Variants of a minibinder against a DUF2241 domain-containing protein

The target is a DUF2241 domain-containing protein from Pleosporineae.

Target sequence: MDLIDDSDVMPEPEVLSLPQQLATLKPVLASSTFIFATFPPNAPVPPSLPVQMLFREAEGMTLVTTRNAADAEGIDYWQVVRLITLEHTKMQSMDFMAFVTNRLLKDVKIDVNFVSGYHHDYCFVGTGYEEQVMRCLQDIANEAQEGE

Starting minibinder, 69 residues: SERAVKRAFIDLKEELMAKYKDDEEKLKKIEAEAKEVKRLWNELKEDGTGTIEALKSLVEQFAEAILSN

Computed backbone of the complex, before any changes:
């Protein structure tokens, strides 16, 4: 009999199927309201602005900050959004994003700004849709937990 | 001021979204018309014809497009 000691075997990486991943989904709606602003490429960002997201583009910097901070600093904006954190067991696959965004297009009929962070995924949702999107996300999680 | 008119527009859009929260076709129209306000305003500004009165007119047209039958 081979007496190879199995205690030397590294645990298998956690690999979840899409339904298993969806079952871990816990959407969390942030209390703050956010805005999207743009700054010229070398313009200073007021140090008092909380930076939720900064993305550098050829035309300038896209900045997401709270509506209250933007108003206090006199920042110009058009878009007002809510932030939903998609807490789930992240996998190295686009299947989760594809399923969630397709379901939101089907059931709520809106586009969202989907951001894949280091720890979680996120959605920025136009104000007025946050309750419908939260309901849709919770339905996804509940269905996944019930089916299998 | 321009910022004040934009704020009034944003507040109006939010009010309409709340009023029609259960009407998917109306919500889609509100979003499309709001995008059109931004697009037209940017054109007016690039052309040097972006006055506060022009922006107010765009906001009024937005309201009429949503509230009319």
């Amino acid at each position: 009999m081979d007496l190879i000691d199995d205690s030397d075997v590294m645990p298998e990486p956690e690999v979840l199927s899409l339904p298993q991943q969806l079952a871990t989904l816990k959407p969390v709606l942030a209390s703050s309201t956010f805005i999207f602003a743009t700054f010229p490429p070398n313009a200073p960002v007021p140090p008092s602005l909380p930076v939720q997201m900064l993305f550098r583009e050829a035309e300038g910097m896209t900045l997401v900050t709270t509506r209250n901070a933007a108003d206090a600093e006199g920042i110009d904006y058009w878009q007002v959004v809510r932030l939903i954190t998609l807490e789930h067991t992240k996998m190295q696959s686009m299947d989760f994003m594809a399923f969630v965004t397709n379901r939101l297009l089907k059931d709520v009929k809106i586009d969202v700004n989907f951001v894949s962070g280091y720890h979680h995924d996120y959605c920025f949702v136009g104000t007025g849709y946050e309750e419908q999107v939260m309901r849709c996300l919770q339905d996804i999680a509940n269905e996944a937990q019930e089916g299998e | 001021s321009e910022r004040a008119v934009k704020r009034a527009f944003i507040d109006l859009k939010e009010e309409l979204m709340a009023k029609y929260k259960d009407d998917e076709e109306k919500l889609k129209k509100i979003e499309a018309e709001a995008k059109e306000v931004k697009r037209l305003w940017n054109e007016l500004k690039e052309d040097g014809t972006g006055t506060i009165e022009a922006l107010k007119s765009l906001v009024e047209q937005f309201a009429e497009a949503i509230l009319s039958n």

All structures and binding outcomes here are computed predictions, not measurements.

Variant 1. The change is D to N at position 11, in the binder's first helix, where D11 forms a salt bridge with target R67. Against the running best, which is the starting design, this variant likely ties on binding. The neutral N11 only grazes R67, and binder R7 no longer sits near that like-charged residue. The salt bridge seems dispensable, perhaps because binder E14 also pairs with R67. D11 stays.

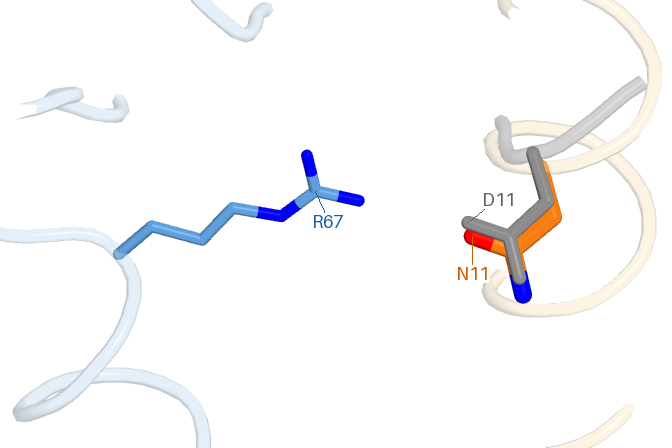
D to N at binder position 11 beside target R67, with the old side chain gray, the new one orange and target residues blue. Throughout, dashed lines are the polar contacts of just the one model drawn; some don't hold up in repeat predictions, and the text doesn't count them.

Variant 2. The change is R to K at position 3, early in the first helix, where R3 rests against target G74. With it applied, binding is presumably maintained. K3 hydrogen bonds to the G74 backbone. Elsewhere, binder M17 reaches target G128, and binder K6 loses its snug contact with target D76. Either long, basic side chain appears to suit this target loop. R3 stays.

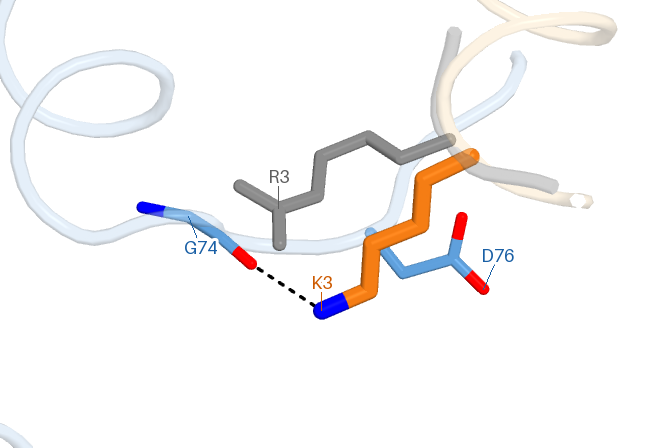
R to K at binder position 3, with target G74 and D76.

Variant 3. The change is I to H at position 10, in the first helix, where I10 nestles among target Y77, W78 and V80. This binder is predicted to bind more weakly than the running best. Its placement on the target is uncertain, so no new contacts can be assigned. A flat, polar ring is probably a poor substitute for a branched hydrocarbon in this largely nonpolar patch. I10 stays.

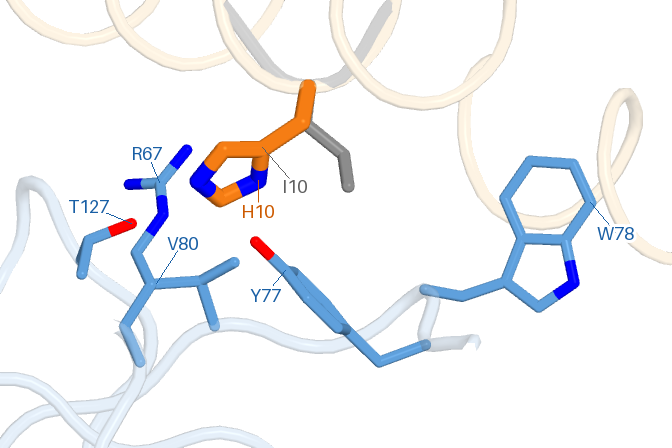
I to H at binder position 10, laid onto the earlier design's pose, with target R67, Y77, W78, V80 and T127.

Variant 4. The change is E to Q at position 14, in the first helix, where E14 forms a salt bridge with target R67. It is expected to have a neutral influence on binding. Q14 gives up the bridge and lies against target T127. Binder R7 settles against target D71, while binder K6 eases away from target D76. Position 14 apparently does not need a negative charge. The change is not kept.

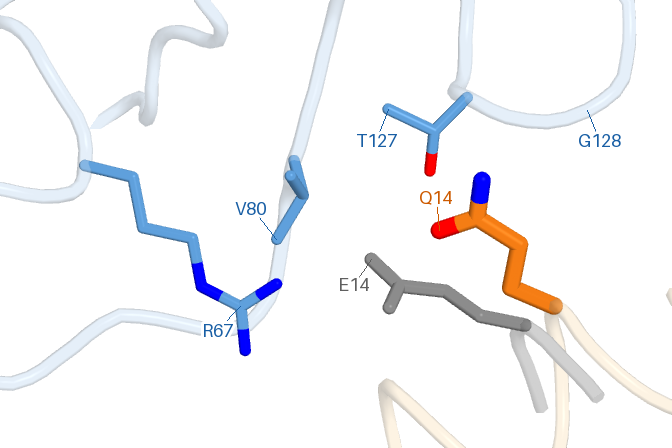
E to Q at binder position 14, with target R67, V80, T127 and G128.

Variant 5. The change is V to M at position 37, in the binder's second helix, where V37 touches target W78. Following it, predicted binding is unaltered. M37 meets the same tryptophan and finds no other partner, which suggests that a longer nonpolar side chain fits here but adds nothing. V37 stays.

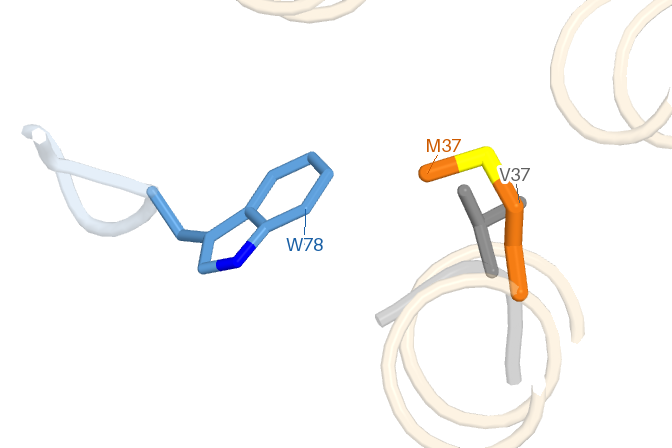
V to M at binder position 37, with target W78.

Variant 6. The changes are L to A at position 44, in the second helix, and T to S at position 51, in a binder loop. Neither old residue touches the target consistently. The variant is thought to leave this binder just as able to bind. A44 and S51 also make no lasting contact, so the pair is probably tolerated because it lies outside the interface. Neither change is kept.

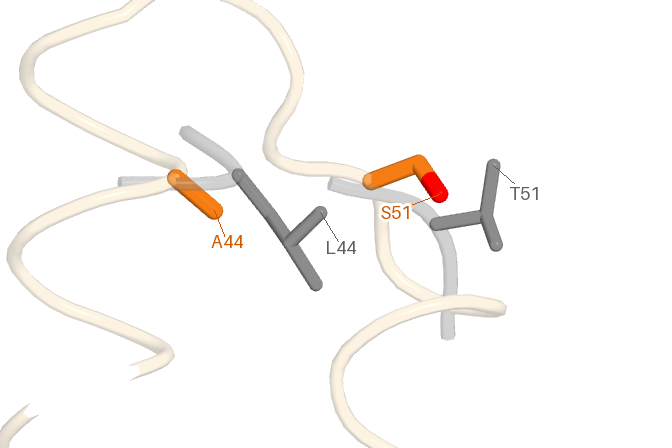
L to A at binder position 44 and T to S at position 51, with no target residue near enough to be drawn.

Variant 7. The change is K to R at position 28, in the second helix, where K28 just brushes target Y129. Against the running best, this variant likely ties on binding. R28 lies along target K109 instead. Exchanging one flexible, positive side chain for another seems to offer little, especially beside a positive target residue. The change is not kept.

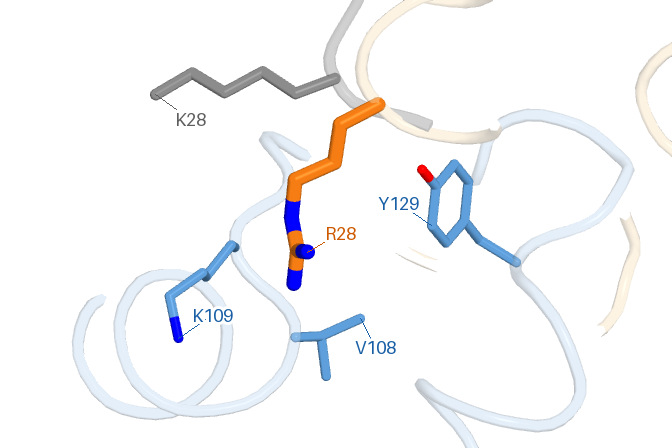
K to R at binder position 28, with target V108, K109 and Y129.

Variant 8. The change is K to W at position 6, in the first helix. K6 lies against target D76 and W78 and forms a salt bridge with D76. With the change applied, binding is presumably reduced. The variant has no dependable modelled position on the target. Tryptophan cannot make the salt bridge, and its bulk may not fit where the slender lysine does. K6 stays.

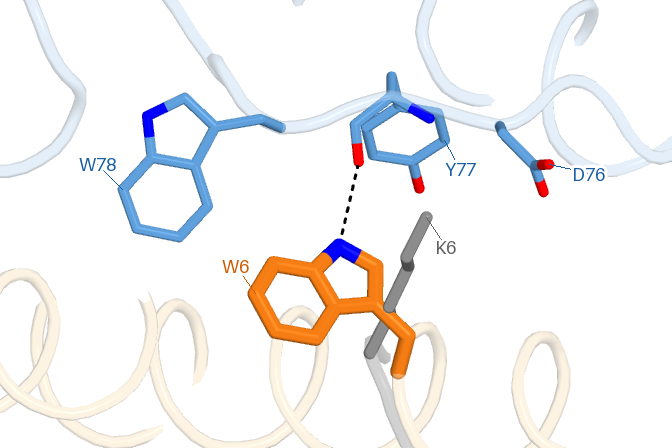
K to W at binder position 6, with target D76, Y77 and W78.

Variant 9. The change is R to Q at position 3, where the binder's arginine rests against target G74. This binder is predicted to bind as strongly as the running best. Q3 hydrogen bonds to the G74 backbone, as lysine does. Binder R7 moves against target D71 and away from target R67, and binder E2 and K6 both draw back somewhat from target D76. Since R, K and Q fare alike, a long polar side chain seems sufficient, charged or not. R3 stays.

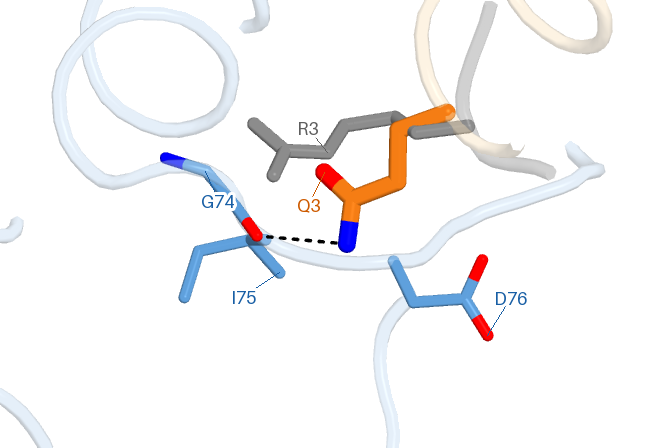
R to Q at binder position 3, with target G74, I75 and D76.

Variant 10. The change is E to D at position 31, in the second helix, where E31 lies against target Y129. Its computed influence on binding is neutral. D31 touches target I110 as well as Y129, and hydrogen bonds to Y129 through its backbone. Binder K35 gains a salt bridge with target D111, while binder K6 loosens against target D76. The shorter acid appears to fit, but the added contacts bring no evident benefit. The change is not kept.

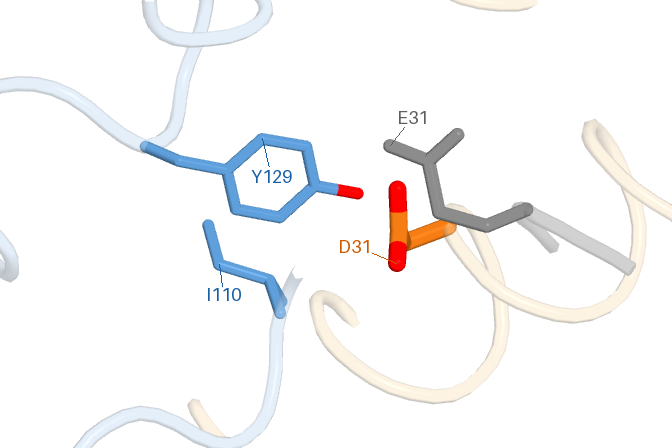
E to D at binder position 31, with target I110 and Y129.

Variant 11. The change is K to Y at position 6, where the binder's lysine pairs with target D76 and lies against target W78. Following it, predicted binding is reduced. As with tryptophan, the complex cannot be modelled reliably. Both aromatics remove the charge and add bulk, so either effect could be responsible. K6 stays.

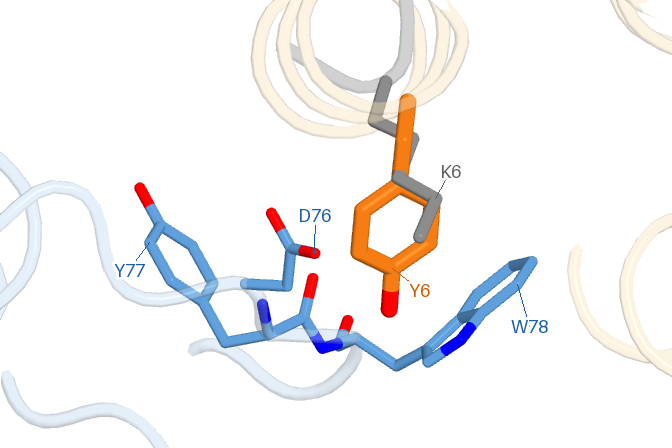
K to Y at binder position 6, with target D76, Y77 and W78.

Variant 12. The change is E to L at position 24, at the start of the second helix, where E24 touches target K109 and forms a salt bridge with it. The variant is thought to leave this binder better able to bind. L24 sits against target V108, Y129 and Q132, and covering that partly nonpolar surface is plausibly worth more than an exposed ion pair. Contacts shift elsewhere too. Binder K6 hydrogen bonds to the backbone of target Y77, binder R7 leans on target D71, and binder E14 meets target V80. Binder E2 and K6 ease away from target D76, and binder V37 leaves target W78. This variant becomes the running best.

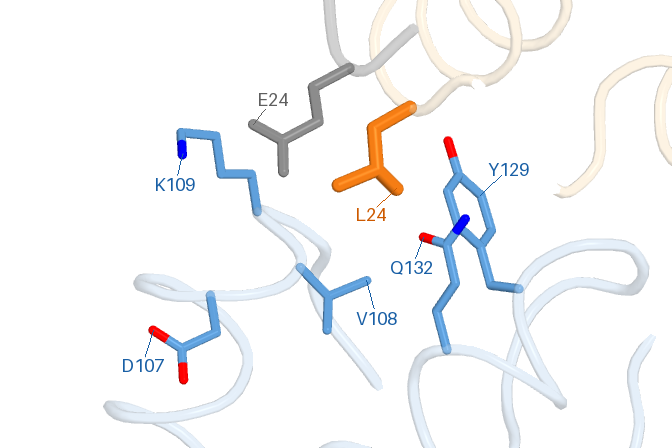
E to L at binder position 24, with target D107, V108, K109, Y129 and Q132.

Variant 13. The changes are I to L at position 10 and E to Q at position 31. In the running best, I10 rests on target Y77, while E31 touches and hydrogen bonds to target Y129. Against that design, this variant likely loses on binding by a wide margin. No trustworthy arrangement of the complex emerges. Leucine branches differently from isoleucine, and a neutral amide is a weaker hydrogen bond acceptor than a carboxylate. Either could matter, but neither change is tested alone. Neither is kept.

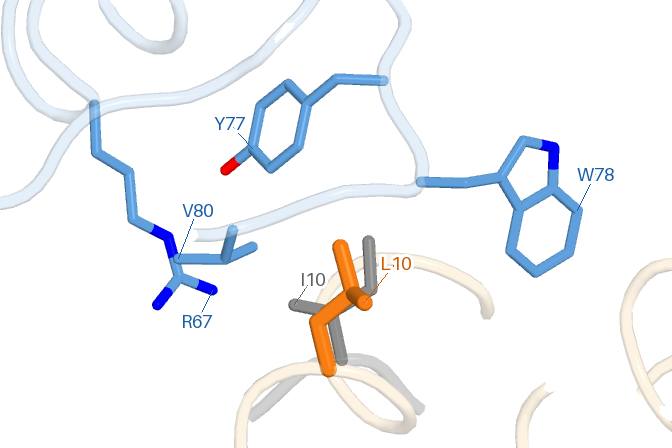
I to L at binder position 10, with target R67, Y77, W78 and V80.

Variant 14. The change is D to I at position 23, in the loop leading into the second helix, where D23 has no regular partner on the target. With it applied, binding is presumably much reduced. The binder's placement becomes unclear, and the contacts do not explain the loss. One possibility is structural: aspartate often caps the start of a helix, which isoleucine cannot do, and this helix begins with binder L24. D23 stays.

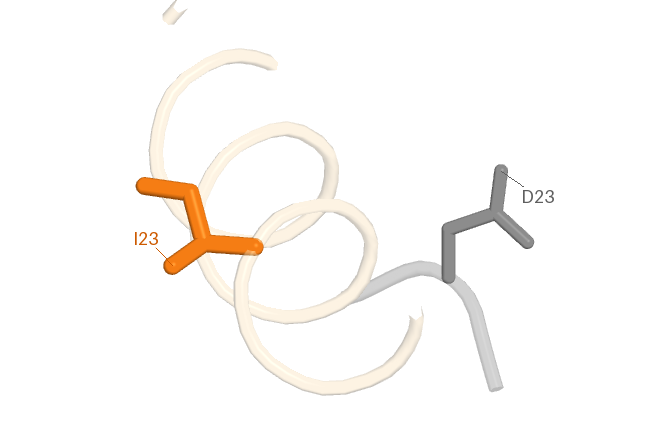
D to I at binder position 23, laid onto the earlier design's pose, with no target residue near enough to be drawn.

Variant 15. The changes are E to I at position 14 and E to D at position 31. E14 touches target V80 and hydrogen bonds to target T127, while E31 touches and hydrogen bonds to target Y129. This binder is predicted to bind more strongly than the running best. I14 fits against V80 and T127, and D31 preserves both kinds of interaction with Y129. Isoleucine plausibly suits the methyl groups of valine and threonine better than an acid does. D31 alone ties in variant 10, but that design lacks L24, so the gain cannot be assigned to either change. Both enter the running best.

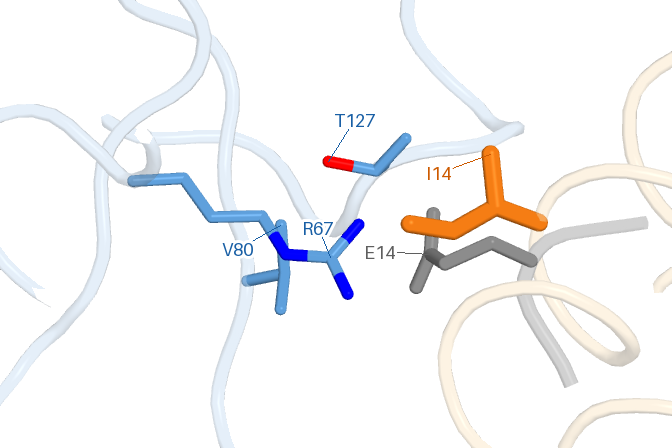
E to I at binder position 14, with target R67, V80 and T127.

Variant 16. The change is K to H at position 28. In the running best, K28 lies along target K109 and hydrogen bonds to its backbone. The change is expected to favor binding. H28 hydrogen bonds to the backbone of target V108 instead, and touches both K109 and target Y129. A compact, mostly neutral ring may sit well against the tyrosine while sparing K109 a positive neighbor. That fits the tie with arginine, which keeps the charge, though on an earlier design. H28 joins the running best.

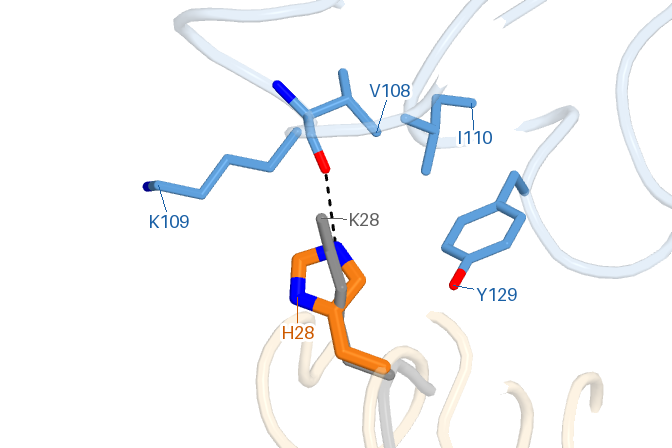
K to H at binder position 28, with target V108, K109, I110 and Y129.

Variant 17. The changes are D to Q at position 23 and L to R at position 24. D23 only skims target Q132, while L24 sits against target V108 and Q132. Following these changes, predicted binding is reduced. Q23 makes no persistent contact, and R24 trades leucine's contacts for a hydrogen bond to the backbone of target D107. Losing the nonpolar fit, losing the possible helix cap, or both could be the cause. Neither change is kept.

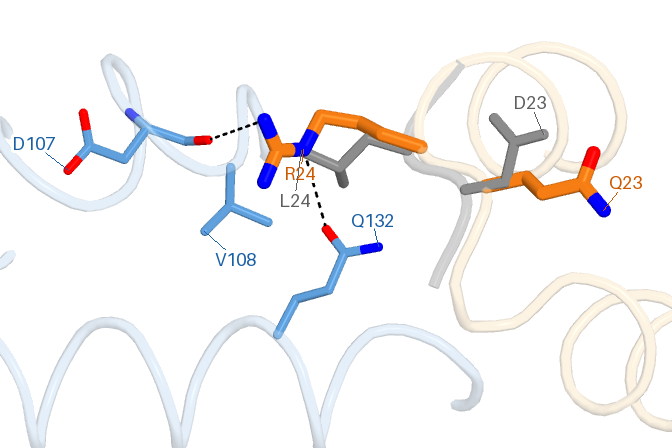
L to R at binder position 24 and D to Q at position 23, with target D107, V108 and Q132.

The best design overall is variant 16, which carries E to I at position 14, E to L at position 24, K to H at position 28 and E to D at position 31. It is predicted to bind far better than the starting design, and its interface is modelled with confidence.

Final sequence: SERAVKRAFIDLKIELMAKYKDDLEKLHKIDAEAKEVKRLWNELKEDGTGTIEALKSLVEQFAEAILSN

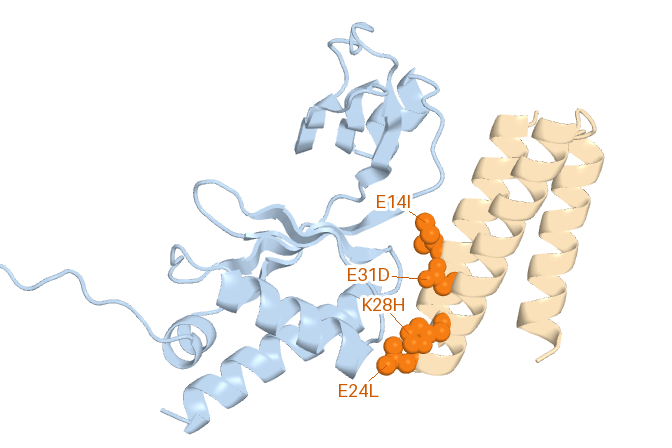
The whole final complex, with the target pale blue, the binder pale orange and the side chains that differ from the start as orange spheres.

The predictions favor a binder that covers the surfaces around target W78 and Y129. On the W78 side, they favor isoleucine at binder position 10 against target Y77, and lysine at position 6, which pairs with target D76 and lies along W78. Binder F9, K38 and W41 also surround that tryptophan, and binder R7 pairs with target D71, though none of these is varied.

On the Y129 side, the predictions favor leucine at binder position 24 against target V108 and Q132, and histidine at position 28 against target K109 and Y129. They also favor the combination of isoleucine at position 14, against target V80 and T127, with aspartate at position 31, hydrogen bonded to Y129. Binder M17 and L27 add nonpolar cover on Y129, and binder K21 and D22 pair with target E131 and R135 respectively, all untested.

The predictions argue against large aromatics at binder position 6, histidine at position 10, and replacing D23, despite its scant contact with the target. They also disfavor L10 together with Q31, and Q23 together with R24. Conservative changes at positions 3, 11, 37, 44 and 51 make little computed difference. Overall, the predictions favor close-fitting nonpolar or compact side chains near target V80, V108 and Y129 over long, charged ones, even at the cost of a salt bridge.